# Fitting a helical minibinder to a DUF2057 protein surface

A surface that mixes charged and nonpolar side chains poses a problem for any partner: covering the oily groups also tends to strip water from the charges beside them. The site considered here, on the DUF2057 domain-containing protein of Alginatibacterium sediminis, is such a surface.

Target sequence: MNMNIRKSIYFGLILFSATQVQAAKLSLDQFVHLSFINGVAANELANSSRKSAELSPGTYQIVVKYGNADTFKKNARPFHSKPNILVIEVDERDMKLALPIGYRNVATARYNFDRTPEWSIEYSDGSRKSLKVEQVSGTVMEYDAKIMAAYEQFKASNE

Starting minibinder, 66 residues: SYPEELMKIFEKFLQSNDLEKAEKVADKLVDIIKNDISIFSQKDLFFAELLVSEYYKKLEEKEAKQ

Backbone model:
């Protein structure tokens, strides 16, 4: 009896350790800023910031934007895009959220963000996936409510 | 809160195309962020960046017409 109980506990601990998946690292392309992950501001999450995140496997809604310069530096005239809502699939591979290289030219970025930008995930094994994008519209002071509503819809769809 | 009220005022001036008053708000935002960033939440900073970007877009449009 006691030996079977000890073996079950040890076996359970081994199984839990063997099945635990390490967090994958999400990095962002130049000029890309991470704002929200699953409705929470990115810099409020452990090991996450405007420029990176550590995520366990799963499906996530993230909110990002393009910003080509420090907005609050004197004489900067940055372009910042509207918020973009993306859904990403995370597994054990590290990832980079990427824009086409031409978007490093601000005029090209502005043109595409006025229409439909192209987002992709580049996985560490070299594979790439294009992402469906939703750009938030309206006035800036409306964006918070719209982002929250989009997350609630996402959450309901994935339960 | 003070950041939200300041941003509402900024958006009001941008919507009315009052770029002289908008500039004063933009300068105030920059000053606060340099000297007292802790009064802004990360969400406030996100939206402030978008408003400043709109200001510069309108300023560029005005400069292009001169």
């Amino acid at each position: 009896m006691n030996m079977n109980i000890r073996k079950s506990i040890y076996f359970g601990l081994i199984l839990f350790s063997a099945t635990q998946v390490q967090a994958a690292k999400l990095s962002l392309d130049q000029f890309v800023h991470l704002s929200f992950i699953n409705g929470v501001a990115a810099n409020e999450l452990a090991n996450s910031s405007r420029k990176s995140a550590e995520l366990s496997p799963g499906t996530y809604q993230i909110v990002v934007k393009y910003g080509n310069a420090d907005t609050f530096k004197k004489n900067a005239r940055p372009f910042h895009s509207k918020p973009n809502i993306l859904v990403i699939e995370v597994d054990e591979r590290d990832m980079k959220l990427a824009l086409p290289i031409g978007y490093r030219n601000v005029a090209t970025a502005r043109y595409n963000f006025d229409r439909t930008p192209e987002w992709s995930i580049e996985y560490s094994d070299g594979s790439r996936k294009s992402l469906k994008v939703e750009q938030v519209s309206g006035t800036v002071m409306e964006y918070d409510a719209k982002i929250m509503a989009a997350y609630e819809q996402f959450k309901a769809s994935n339960e | 809160s003070y950041p939200e009220e300041l941003m509402k005022i900024f958006e009001k001036f941008l919507q009315s195309n009052d770029l002289e008053k908008a500039e004063k708000v933009a300068d105030k935002l920059v000053d606060i962020i340099k000297n007292d960033i802790s009064i802004f939440s990360q969400k406030d900073l996100f939206f402030a960046e978008l408003l400043v970007s709109e200001y510069y877009k309108k300023l560029e449009e005005k400069e292009a017409k001169q």

The binder meets the target mainly through its third helix, with further contacts from the first and second. Each variant is made from the running best and compared with it. Every structure and binding effect described here is a computed prediction, with no measurement behind it.

## L59V

It would seem that L59V leaves predicted affinity about where it was. Binder Leu59, late in helix 3, rests against target Arg77, which the shorter valine only grazes. Binder Val52 also loses contact with target Thr71. Neither contact appears to contribute much, and the starting design remains the running best.

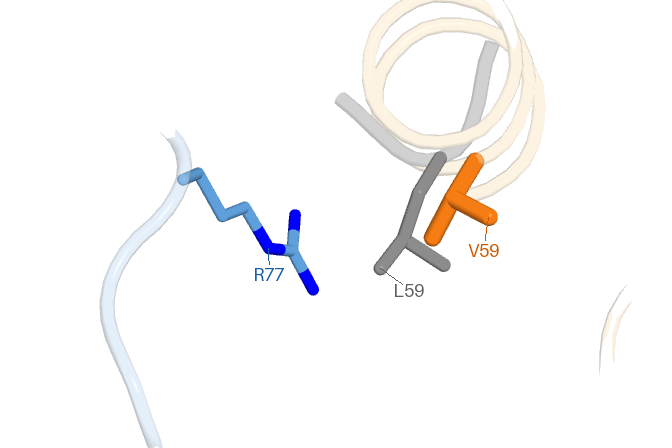
L59V beside target Arg77, with the old side chain in gray, the new one in orange and the target residue in blue. Only one of the repeated predictions is pictured each time, with dashes for its possible hydrogen bonds; the description keeps to bonds found in a majority of the models.

## M7V

With M7V, the binder is predicted to bind more readily. Met7 in binder helix 1 lies against target Met141, whereas valine makes no stable target contact. Elsewhere, binder Gln42, Leu45 and Phe46 gain contacts with target Ala41, Arg50 and Tyr143, respectively, while other contacts lapse, including the hydrogen bond from binder Glu11 to the backbone of target Val140. The smaller residue may let helix 3 settle differently. M7V is carried forward.

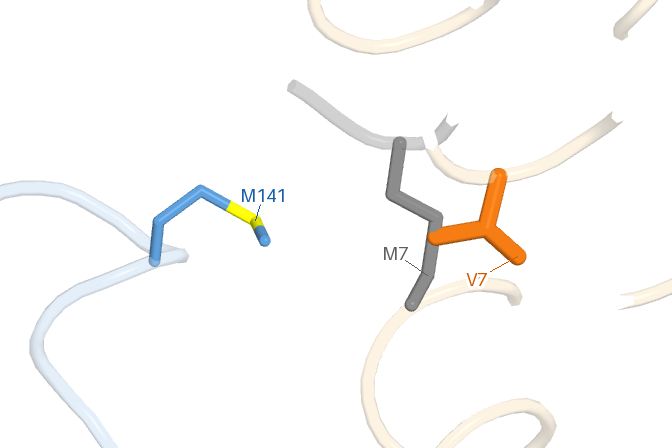
M7V shown with target Met141.

## L59R

The modelled effect of L59R is a large reduction in target engagement. The binder's leucine lay against target Arg77, and its replacement brings a positive charge close to that positive side chain. Binder Phe47 also loses contact with target Asp144. Since valine is tolerated here, repulsion is a likelier cause than the loss of leucine. The edit is dropped.

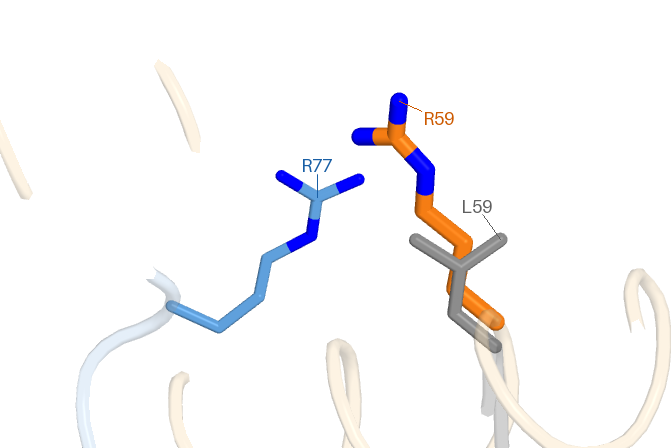
L59R shown with target Arg77.

## F47R

F47R is predicted to give a far looser complex than the running best. Phe47, in binder helix 3, covers target Val140, Met141 and Asp144. With arginine, the binder cannot be placed reliably, so its new contacts are unknown. Although Asp144 offers an opposite charge, burying arginine against valine and methionine plausibly costs more than pairing could repay. Phe47 stays.

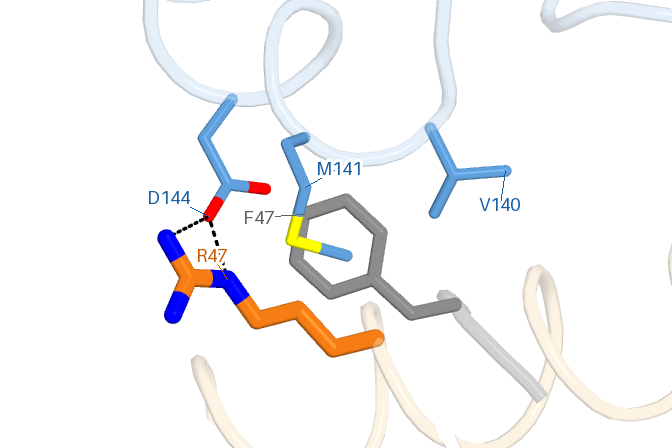
F47R shown with target Val140, Met141 and Asp144.

## Q42A

Following Q42A, computed affinity increases relative to the running best. Gln42, early in binder helix 3, touches target Ala41 and Asn43, while alanine sits against target Glu44. Farther along the helix, binder Glu60 gains a salt bridge to target Arg77. Alanine is compact and favors helices, and either property could help seat this segment. Q42A joins M7V in the running best.

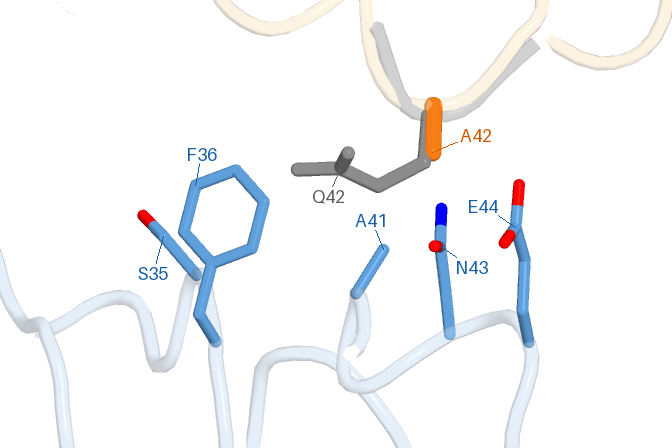
Q42A among target Ser35, Phe36, Ala41, Asn43 and Glu44.

## Y56D

As a result of Y56D, predicted affinity falls sharply. Tyr56 in binder helix 3 lies against target Arg77 and Pro78, but aspartate reaches only the proline. Binder Leu59 and Glu60 also lose their hold on Arg77. An acid near arginine might look attractive, yet no salt bridge replaces the broad ring, which probably helps position Arg77. The edit is discarded.

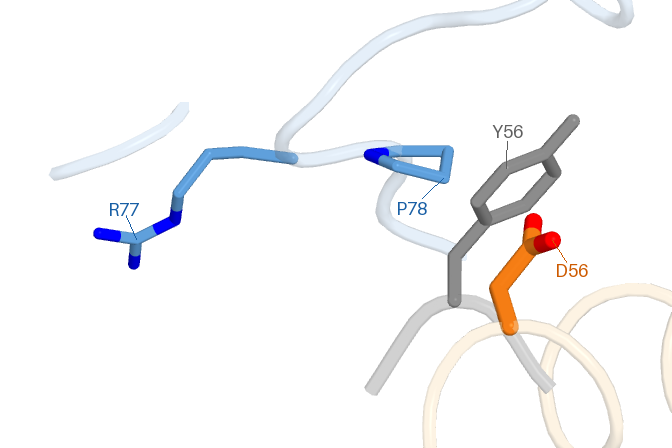
Y56D shown with target Arg77 and Pro78.

## E49N

E49N appears to leave modelled affinity much lower. Glu49, in binder helix 3, forms salt bridges with target Arg50 and Lys65 and touches His80. The asparagine variant has no dependable bound arrangement. A shorter, neutral side chain presumably cannot satisfy this cluster of positive charge, and Glu49 is retained.

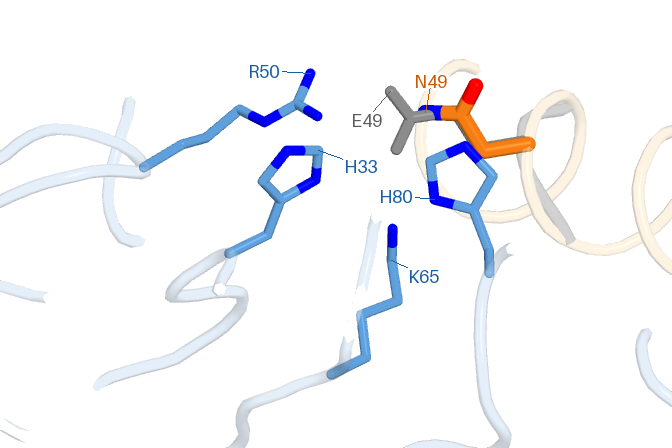
E49N laid onto the earlier design's pose, with target His33, Arg50, Lys65 and His80.

## E49Q

Carrying E49Q, the binder is expected to bind far less readily. Glutamine has nearly the shape and reach of the binder's glutamate, but lacks the charge that pairs with target Arg50 and Lys65. Again no trustworthy placement emerges. Length and hydrogen bonding alone therefore seem insufficient, and the running best is unchanged.

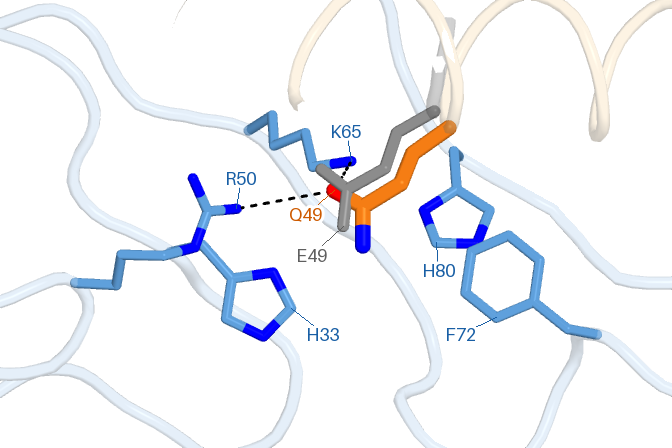
E49Q among target His33, Arg50, Lys65, Phe72 and His80.

## F47Y

The predicted effect of F47Y is reduced engagement relative to the running best. The binder's new tyrosine keeps contact with target Val140 and Asp144 and adds a hydrogen bond to the Asp144 backbone, but loses Met141. That bond may not repay the lost packing and the dehydration of a hydroxyl. As with arginine, added polarity seems unwelcome, so phenylalanine remains.

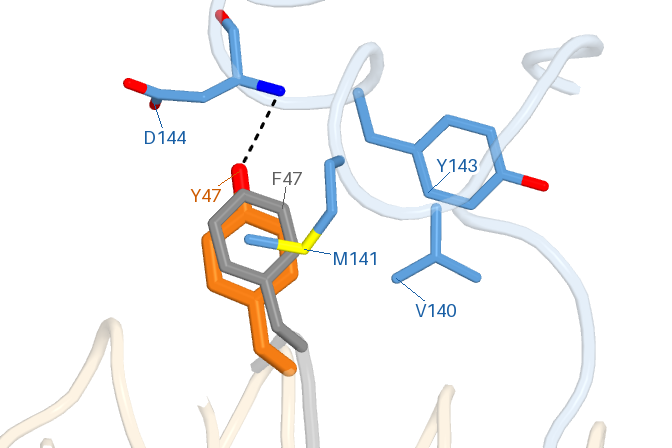
F47Y shown with target Val140, Met141, Tyr143 and Asp144.

## A42I

A42I probably loosens the complex, according to the prediction. Binder Ala42 touches target Glu44, whereas isoleucine spreads across target Ser35, Ala41, Ala42, Asn43 and Arg50. Wider contact need not mean a better fit: a bulky, branched group may crowd this partly polar region. That reading also suits alanine's advantage over glutamine. Alanine is kept.

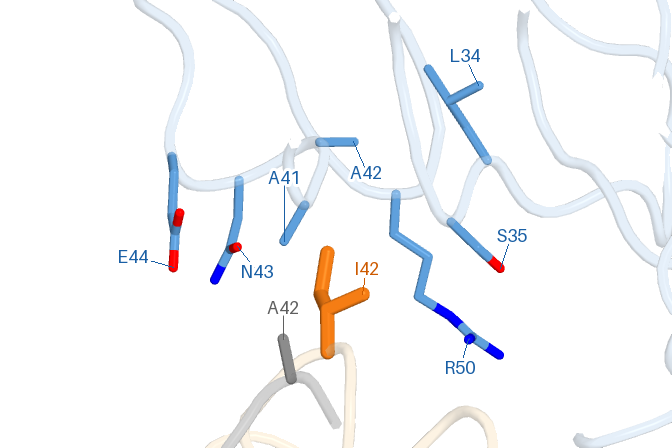
A42I among target Leu34, Ser35, Ala41, Ala42, Asn43, Glu44 and Arg50.

## I33A

After I33A, computed affinity decreases greatly against the running best. Ile33, in binder helix 2, has no persistent target contact at this stage, while alanine touches target Phe72. Other contacts appear too, but binder Leu59 and Glu60 disengage from target Arg77. These changes do not clearly explain so large a loss; isoleucine may support the binder's own fold. The edit is not kept.

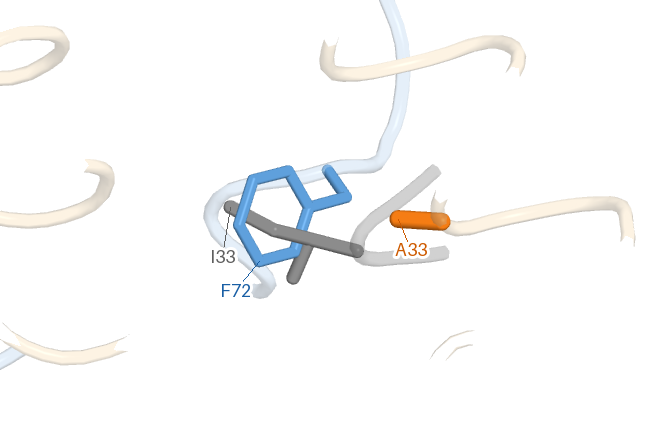
I33A shown with target Phe72.

## F46L

As a result of F46L, expected affinity decreases. Phe46 in binder helix 3 nestles among target Ser35, Phe36, Lys65, Pro83, Tyr143 and Ile147. Leucine retains only Lys65 and Pro83, so it apparently cannot fill the space the ring occupies. Gains elsewhere, including a salt bridge from binder Glu23 to target Lys74, do not compensate. Phe46 stays.

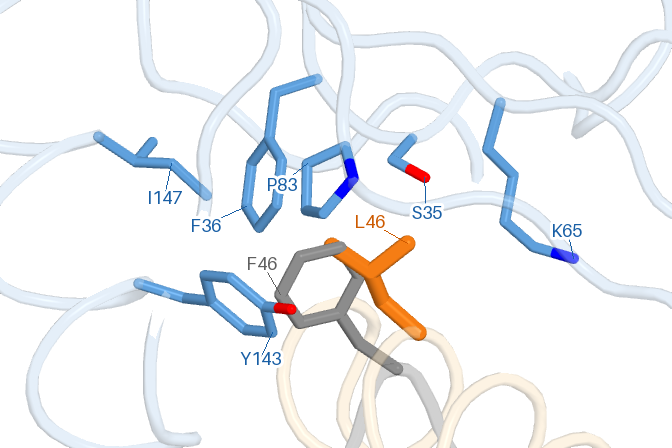
F46L among target Ser35, Phe36, Lys65, Pro83, Tyr143 and Ile147.

## E11S

It would seem that E11S leaves predicted affinity higher. Both glutamate and serine at this position in binder helix 1 touch target Met141, so the contacts do not explain the gain. One possibility is that a small neutral group is easier than a carboxylate to hold beside methionine. E11S is carried forward with M7V+Q42A.

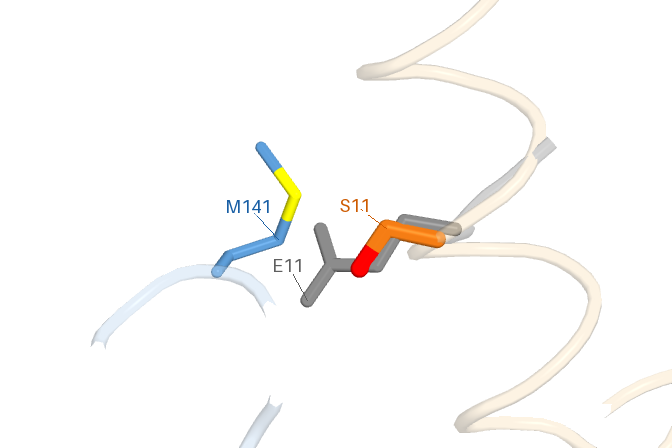
E11S shown with target Met141.

## Y56S

With Y56S, the binder is modelled as binding less readily. Serine keeps the tyrosine's contact with target Pro78 and forms a hydrogen bond to target Arg110, but gives up Arg77. Binder Leu59 also leaves Arg77, and binder Leu50 leaves target Pro83. Serine and aspartate thus both suggest that a small polar group cannot replace the ring. Tyr56 is retained.

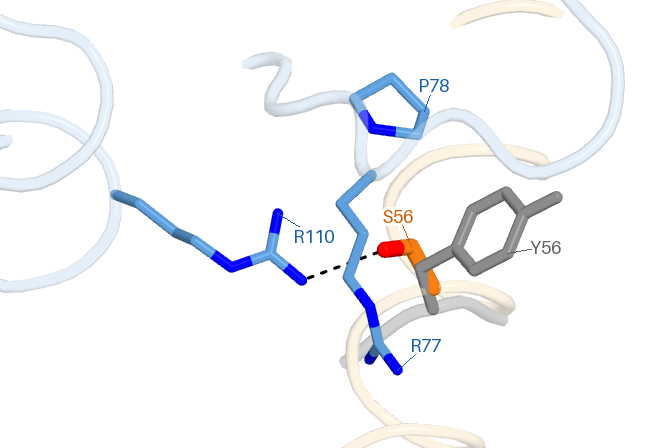
Y56S shown with target Arg77, Pro78 and Arg110.

## L45T

The computed effect of L45T is a steep drop in engagement. Leu45 in binder helix 3 leans on target Arg50, which threonine hardly reaches. Leucine may brace that arginine for pairing with binder Glu49, and threonine is also less suited to a helix. A regained contact between binder Phe46 and target Lys65 does not rescue the variant, which is set aside.

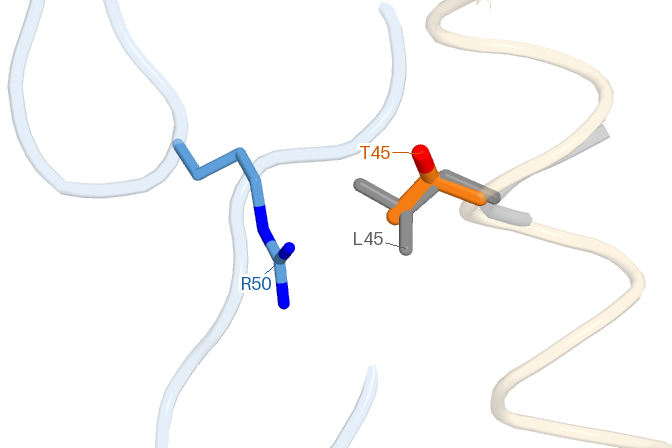
L45T shown with target Arg50.

## E49Y

E49Y is expected to make binding far looser than in the running best. Tyrosine puts a bulky neutral ring where the binder's carboxylate paired with target Arg50 and Lys65. The bound geometry is too uncertain to assign new contacts. As with the amides, missing charge is the simplest explanation, and glutamate stays.

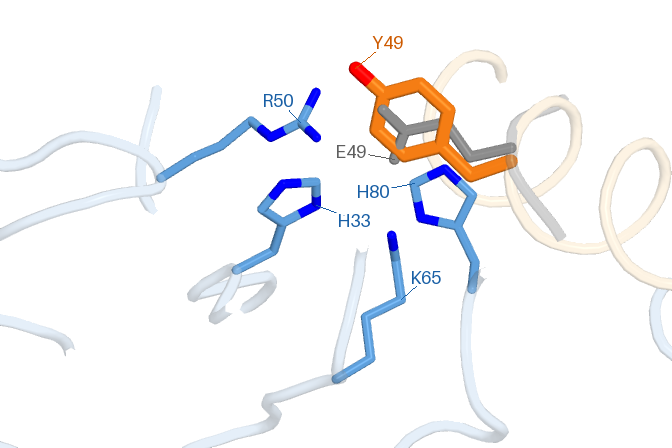
E49Y laid onto the earlier design's pose, with target His33, Arg50, Lys65 and His80.

## E63R

Following E63R, predicted affinity decreases relative to the running best. Glu63, near the end of binder helix 3, forms a salt bridge with target Arg77, whereas arginine finds no lasting partner. Binder Tyr56 and Leu59 also lose Arg77, and binder Leu50 loses target Pro83. Reversing the charge probably unsettles the whole group around Arg77. The edit is dropped.

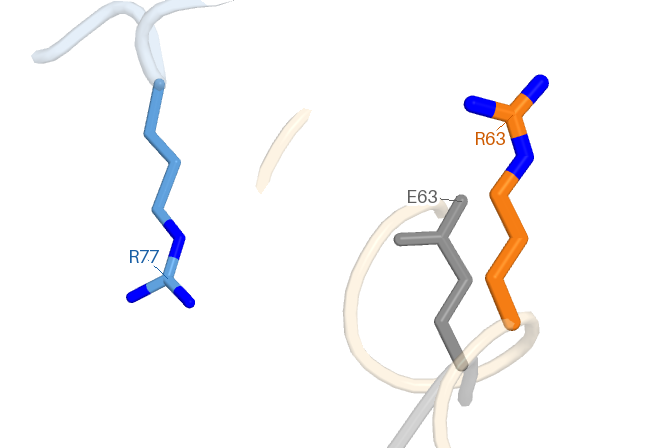
E63R shown with target Arg77.

## M7V+E11S+Q42A

The best design overall carries M7V+E11S+Q42A. It is predicted to bind far better than the starting design, and its interface is modelled with confidence. In this complex, binder Val7 and Ser11 both touch target Met141.

Final sequence: SYPEELVKIFSKFLQSNDLEKAEKVADKLVDIIKNDISIFSAKDLFFAELLVSEYYKKLEEKEAKQ

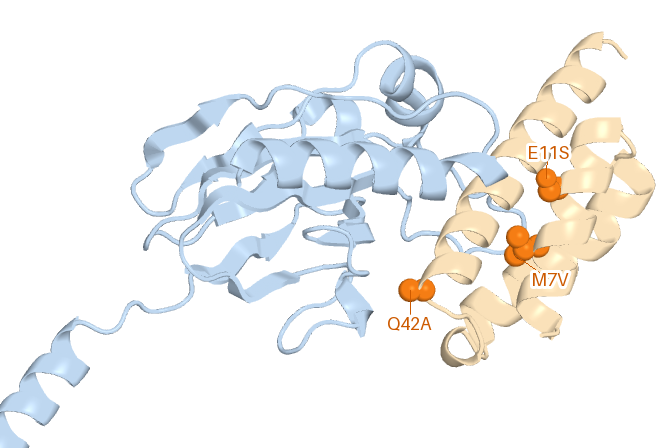
The final complex, with the target in pale blue, the binder in pale orange and the side chains of M7V+E11S+Q42A as orange spheres.

## What this target wants from a binder

The predictions favor an interface carried by helix 3, with acids facing the target's basic residues. Binder Glu49 pairs with target Arg50 and Lys65, with binder Leu45 alongside Arg50. Around target Arg77, the favored binder residues are an aromatic Tyr56 and an acidic Glu63, accompanied by a salt bridge from Glu60, which no variant tests directly. Position 59 accepts leucine or valine.

For nonpolar packing, the predictions favor phenylalanine at binder position 46, against target Phe36, Pro83, Tyr143 and Ile147, and at position 47, over target Val140 and Met141. Smaller neutral side chains suit the binder's flanking positions: valine at 7, serine at 11 and alanine at 42.

The models argue against neutralizing binder position 49, placing positive charge near target Arg77, adding polarity at binder position 47 or bulk at 42, and shrinking binder Leu45, Phe46 or Tyr56. They also favor keeping binder Ile33, even without a lasting target contact. An extra hydrogen bond or a wider footprint does not by itself improve predicted binding.